# Design review: a nanobody against an anti-sigma factor antagonist

The target was an anti-sigma factor antagonist from Umezawaea.

Target sequence: MEYPEFAVDERRQAGCAVVVVRGDVDSDTAPDVWVVARQALESKPVSLVVDCTGVTFFGSTGISLLLELSGVCREQGLPFRLVADTKTVLRPLEVMDLLREFVIVRDVAEAC

Starting nanobody, numbered sequentially along the chain: EVQLVESGGGLVQAGGSLRLSCVASGITIANHLMAWYRQPPGNERDWVATIVRDKTYYADSVKGRFTVSRDNAKNTLYLQMNSLEPEDTATYYCWDLNNNIWGQGTLVTVSS

Predicted complex (target, then binder):
């Protein structure tokens, strides 16, 4: 698949660890997102933010990934925020009645 | 048919050791993100340890005492638990993120 290619990386903004995800989140790619997020938590940020605005596919594996990251953050007493503004991510969460399980904002500035 | 089956739990005195196994069938777990969780009696399921590729991660409460590992030839995930404490009493579950499946759990009871 040439476009969009999957990528995940971490950025720091105002003490937050921001995990930026682009492309398809599925069983082959979700582990990469998890690893980046867990590595970001090692520096003890003030919050963890997952930016999904560049995500082009998001299914049940992506949902499970977000739930597990939220659980890890809860264990550590750390706020977890999701940046999502497309139906690609919001619709699957809505269908599963999970929108209320996450603090969802439209851009990274609102998450930090 | 896809299954994760945990075994190796039991009753052990504080300071003792146990090795848990999670045998996968119907899937190959060699490159998967695999994790151990535990659920103490009457409490929520807590993350314990994760292995992905050649990297391992541990909850602070078990770091230095527990070791997660994988034997790809046997399609089996392990949790070596040393220096067990009564607070480690729980049902231990293995989880495969890539397929979003859980095992049935194995009970570990640590007596004082």

All structures and binding outcomes described here were computed, and none was measured in an assay.

## Y57N and N98R

In the binder, Y57 of CDR2 lay against target W34 and R38, while N98 of CDR3 hydrogen-bonded to the target's S27 backbone. Predicted affinity decreased when both were mutated. The mutant could not be placed reliably, though losing the tyrosine's broad packing surface was a plausible cause.

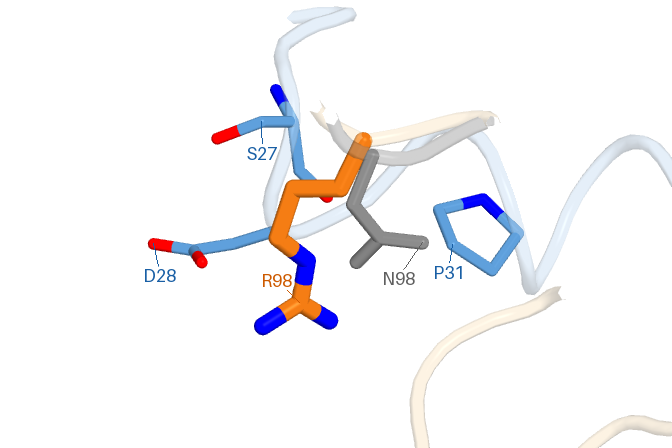
N98R overlaid on the baseline pose near target S27, D28 and P31, with the old side chain gray, the new one orange and target residues blue. These views use one predicted model apiece and draw its polar contacts as dashes; only those that persist from model to model count as bonds in the text.

## L33Y and L97W

L33 in CDR1 touched target P31 and W34, and L97 in CDR3 touched target A30 and P31. The calculation disfavored the aromatic pair. No dependable pose emerged; the larger rings may have crowded the helix around target P31.

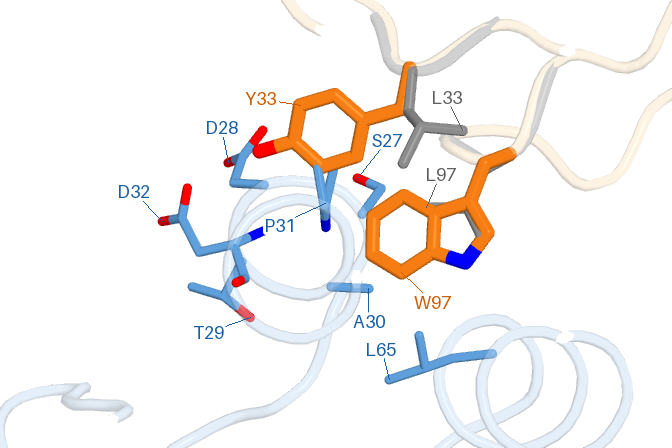
L97W and L33Y overlaid on the baseline pose near target A30, P31 and L65.

## N98Q and N99A

Within CDR3, N98 bonded to the target's S27 backbone, whereas N99 had no lasting target contact. This mutant was predicted to bind better and became the baseline. Q98 kept the bond, A99 found no steady partner, and binder E44 lost its salt bridge to target R74, so the contacts did not explain the gain.

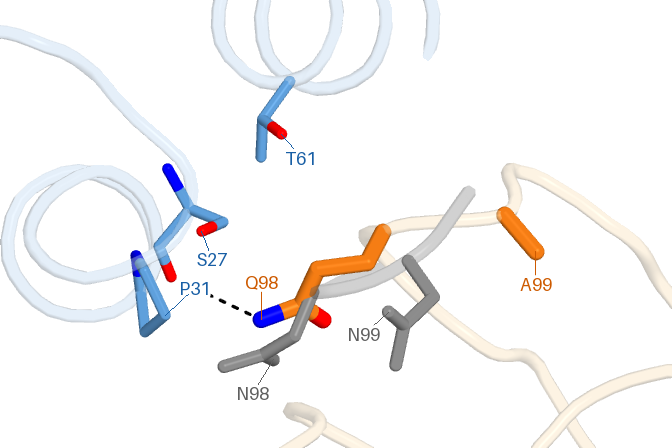
N98Q and N99A beside target S27, P31 and T61.

## R53I and L97K

R53 in CDR2 formed a salt bridge with target D32 and a hydrogen bond to the target's D28 backbone. Binder L97 rested against target A30, P31, T61 and L65. Replacing both brought a large predicted loss and left the pose uncertain. Removing a charge pair and putting lysine into a mostly nonpolar patch could each have contributed.

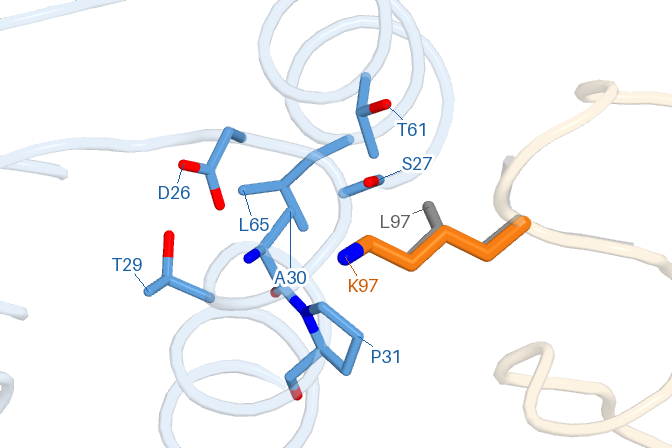
L97K overlaid on the baseline pose among target A30, P31, T61 and L65.

## K55L

K55 in CDR2 had no consistent partner on the target. Leucine was favored by the calculation and was carried forward. It packed against target V35, suggesting a useful extension of the hydrophobic interface. Elsewhere, binder E44 regained its salt bridge to target R74, while binder N100 stopped packing against target S64.

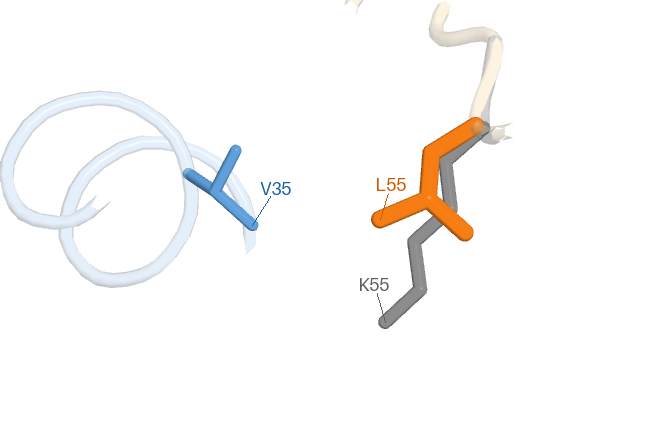
K55L beside target V35, with the old binder overlaid on the new pose.

## T50R and Y58N

In CDR2, T50 sat against target W34 and Y58 grazed target R38. The pair of mutations was predicted to be harmful. The binder adopted a different pose, with R50 forming a salt bridge to target E101 and N58 just reaching target R74. The new charge pair apparently did not compensate for the rearrangement.

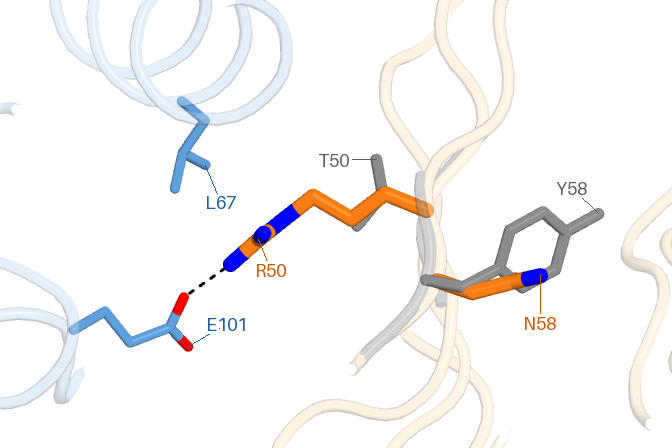
T50R and Y58N with target L67 and E101, the old binder overlaid on the new pose.

## W95H and N100A

In CDR3, W95 leaned on target E68 and N100 hydrogen-bonded to target S64. Predicted affinity increased greatly, and both mutations entered the baseline.

H95 kept the packing and added a hydrogen bond to target E68, while A100 only brushed target S60 and S64. The binder's L97 backbone now bonded to target S64, and its Q98 packed against target P31. In the framework, W47 exchanged target R38 for E75, and D60 lost a salt bridge to target K44. Smaller side chains may have let CDR3 settle closer, with histidine supplying a polar partner for the carboxylate, but neither mutation was tested alone.

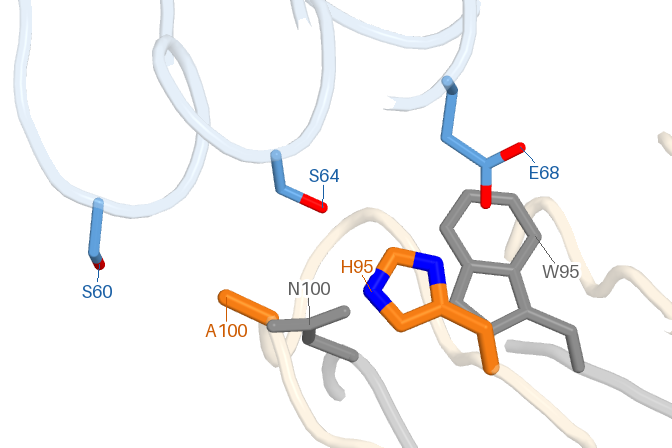
W95H and N100A facing target S60, S64 and E68.

## D96Y

D96 in CDR3 made only glancing contact with target S64. The tyrosine mutant was predicted to bind far worse and had no reliable pose. So small a contact did not account for this; the aspartate may instead have supported the loop's shape.

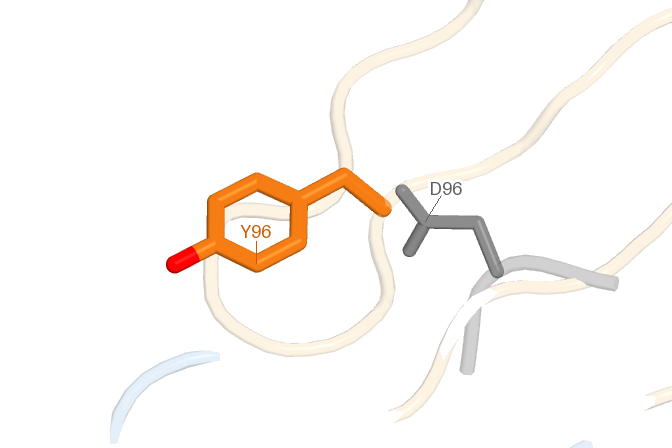
D96Y, with no target residue near enough to be drawn.

## L33F and L97F

Binder L33 met target P31 and W34. Binder L97 covered target A30, P31, S64 and L65, and bonded to that serine through its backbone. The calculation strongly disfavored the two phenylalanines and gave no trustworthy placement. As with the earlier aromatic pair, at least one site probably lacked room for a ring.

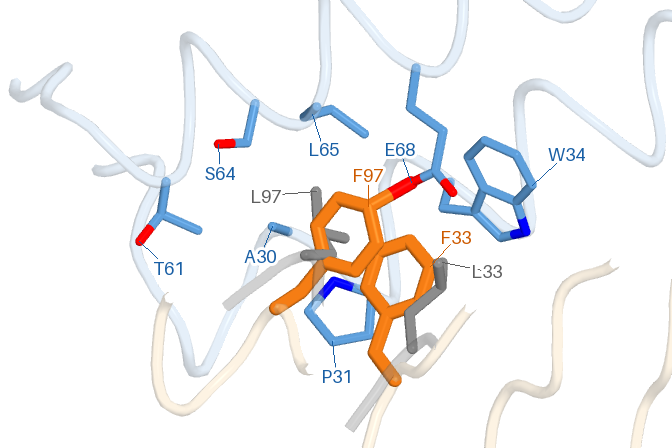
L97F and L33F near target A30, P31, W34 and L65.

## A59L

A59 in CDR2 lay against target E75. Leucine produced a predicted loss. It kept that contact, but framework D46 now also pressed against target E75, so repulsion between the two carboxylates was a possible cause.

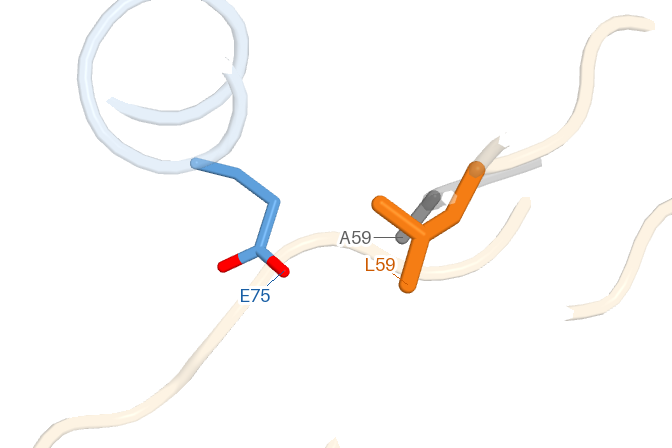
A59L next to target E75.

## L55I and H95Y

Binder L55 touched target V35, and binder H95 both packed against and hydrogen-bonded to target E68. Predicted affinity decreased sharply. I55 had no steady contact, and Y95 bonded to target S64 instead. Although binder T50 picked up a bond to target E68, binder L97 came away from target A30 and P31. The longer tyrosine may have displaced CDR3, and isoleucine's branching may have fitted the valine less well.

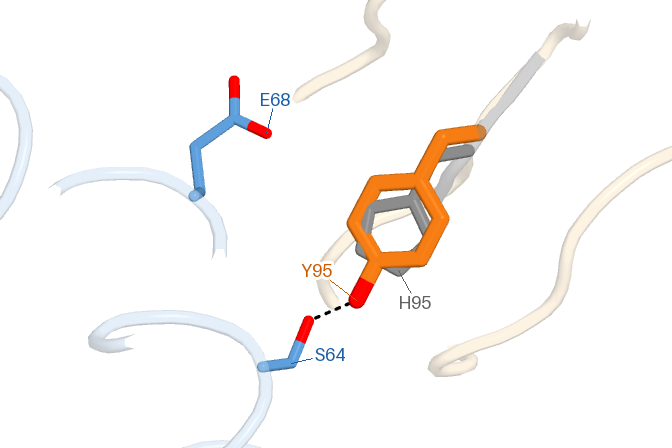
H95Y with target S64 and E68.

## H95W and Q98N

Binder H95 engaged target E68. Binder Q98 packed against target S27 and P31, bonded to the S27 backbone, and used its own backbone to bond to target T61. Restoring the starting residues was predicted to be very harmful. The pose was unresolved, but losing histidine's bond or glutamine's reach could have been responsible.

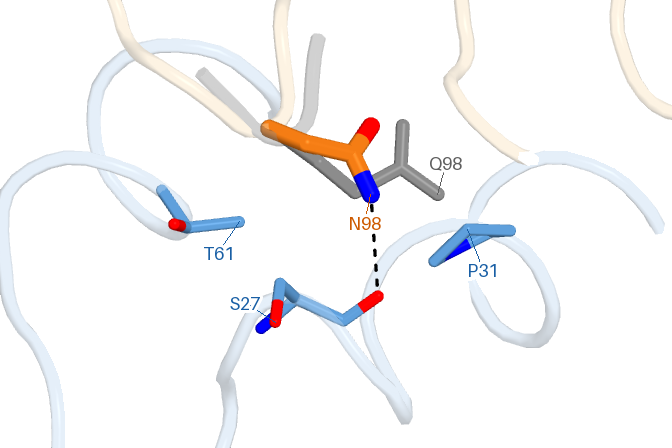
Q98N near target S27, P31 and T61.

## T50R and Y58R

Binder T50 contacted target W34, while binder Y58 skimmed target R38. The double arginine mutant was predicted to bind much worse, with no convincing pose. Bulk beside the target's tryptophan and added positive charge near its arginine were both plausible liabilities.

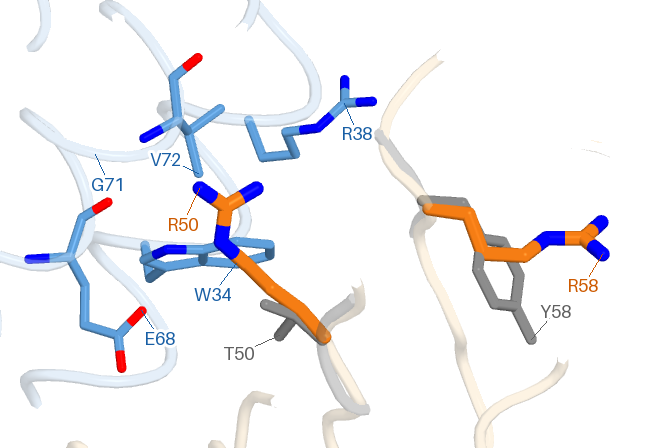
T50R and Y58R overlaid on the baseline pose near target W34, R38 and E68.

## T50A and Y58F

These mutations removed the hydroxyls from the same binder residues, T50 against target W34 and Y58 at the edge of target R38. A large predicted loss followed. A50 still touched the tryptophan, but F58 had no stable contact. Binder V52 separated from target V35, and binder Y57 from target W34. Looser CDR2 packing apparently outweighed any relief from binder K63 moving away from the like-charged target R38.

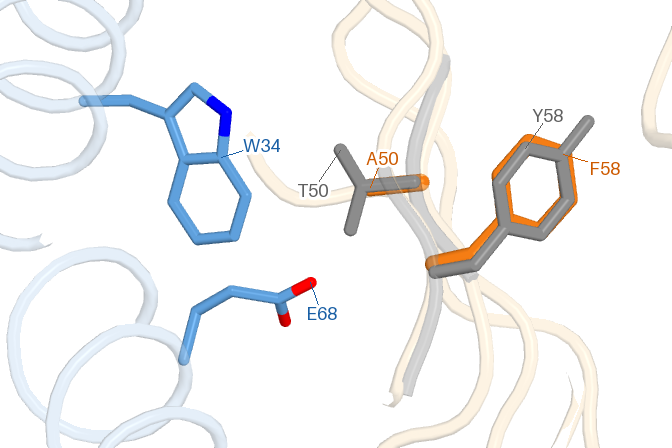
T50A and Y58F with target W34 and E68.

## Y57S

Binder Y57 lay across target W34 and R38. Serine was heavily disfavored by the calculation, which could not settle on a pose. In line with the earlier mutant containing Y57N, this suggested that a small polar residue could not replace the ring against those two large side chains.

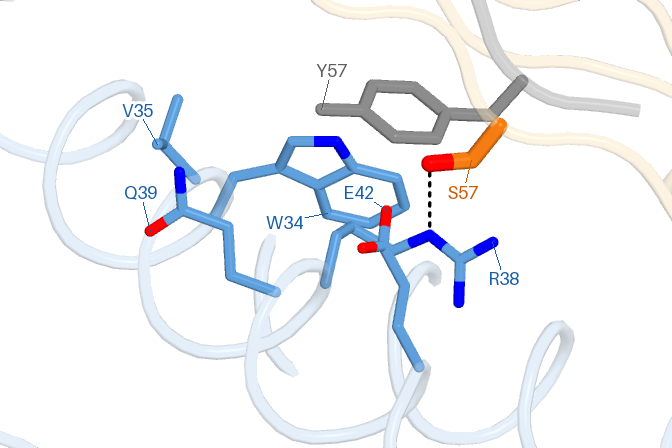
Y57S near target W34, V35 and R38.

## A59Y and H95L

Binder A59 touched target E75, and binder H95 held its hydrogen bond to target E68. Predicted affinity fell steeply. There was no dependable structure to interpret, but leucine's side chain could not supply that bond, and tyrosine may have been too large for the alanine's site.

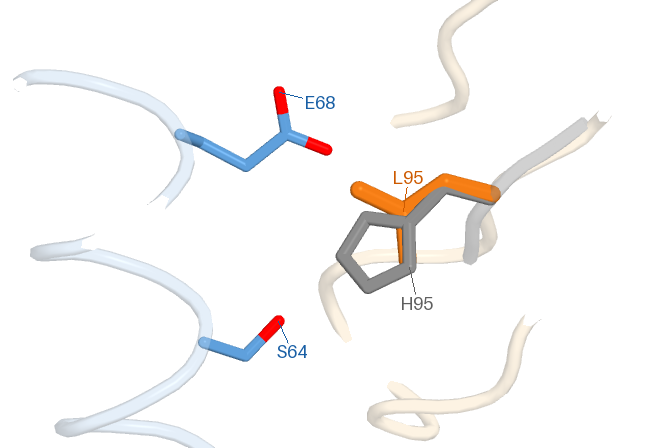
H95L overlaid on the baseline pose beside target S64 and E68.

## Q98F

Binder Q98 linked CDR3 to target S27, P31 and T61. Phenylalanine was predicted to be highly harmful, and the binder's placement became uncertain. Both asparagine and glutamine had bonded to the target's S27 backbone, so the site probably suited an amide better than a bulky nonpolar ring.

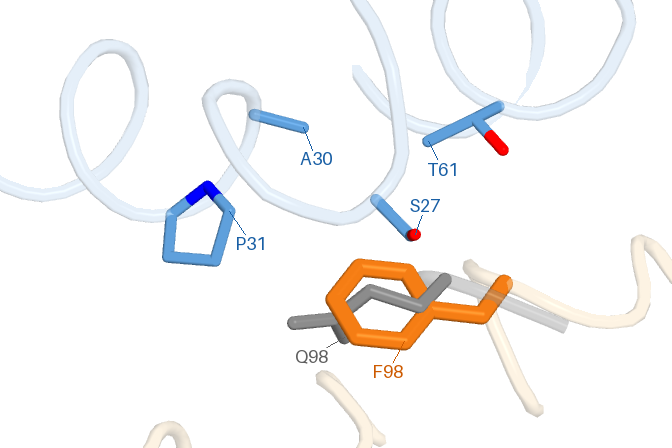
Q98F among target S27, A30, P31 and T61.

## H95W and A100E

Binder H95 bonded to target E68, while binder A100 lightly touched target S60 and S64. The result was a large predicted loss. W95 retained only the packing, and E100 gained packing and a hydrogen bond with target S60. Binder L97 and Q98 lost their backbone bonds to target S64 and T61, and Q98 left target P31. The larger pair may have lifted CDR3 out of its close fit.

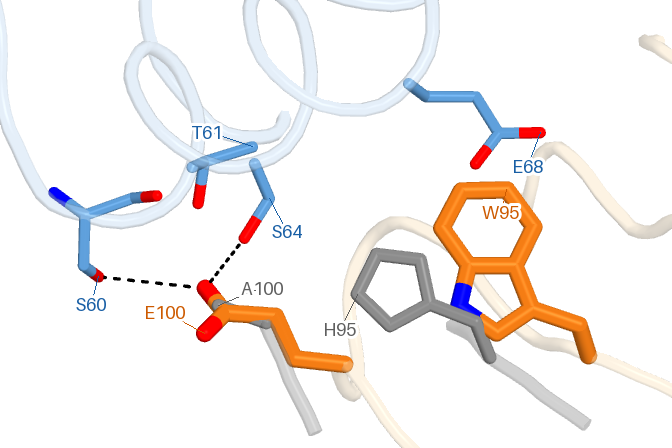
A100E and H95W facing target S60, T61, S64 and E68.

## The best design and what the target wants

The best design carried K55L, W95H, N98Q, N99A and N100A. It was predicted to bind far better than the starting nanobody, with a confidently modelled interface.

Its sequence: EVQLVESGGGLVQAGGSLRLSCVASGITIANHLMAWYRQPPGNERDWVATIVRDLTYYADSVKGRFTVSRDNAKNTLYLQMNSLEPEDTATYYCHDLQAAIWGQGTLVTVSS

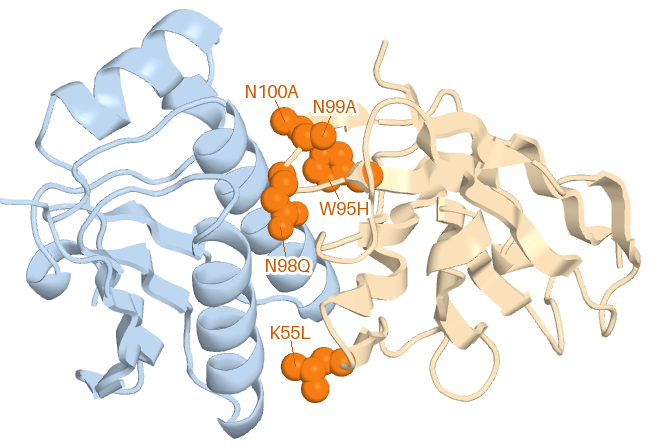
The whole final complex, with the target pale blue, the binder pale orange and side chains that differ from the start as orange spheres.

The predictions favored a close-fitting CDR3: H95 bonding to target E68, L97 on the patch of target A30, P31 and L65, Q98 reaching the target's S27 backbone, and a small residue at 100. The gains in this loop came from paired mutations, so individual credit remained uncertain.

Along target P31, W34, V35 and R38, the favored binder offered aliphatic L33, V52 and L55, a compact T50 and an aromatic Y57, with single mutations supporting L55 and Y57. Binder R53 paired with target D32. The framework also took part, although it was never mutated: Y37 bonded to target E68, E44 and D46 formed salt bridges with target R74, and W47 packed against target V72 and E75.

The calculation disfavored aromatic rings at binder 33 and 97 together, tyrosine at 96, phenylalanine at 98, a small polar residue at 57 and extra bulk at 59. It also disfavored every mutant that replaced H95 or the T50 and Y58 pair. New polar contacts brought no predicted gain when they came at the expense of the existing pose or the fit of CDR3.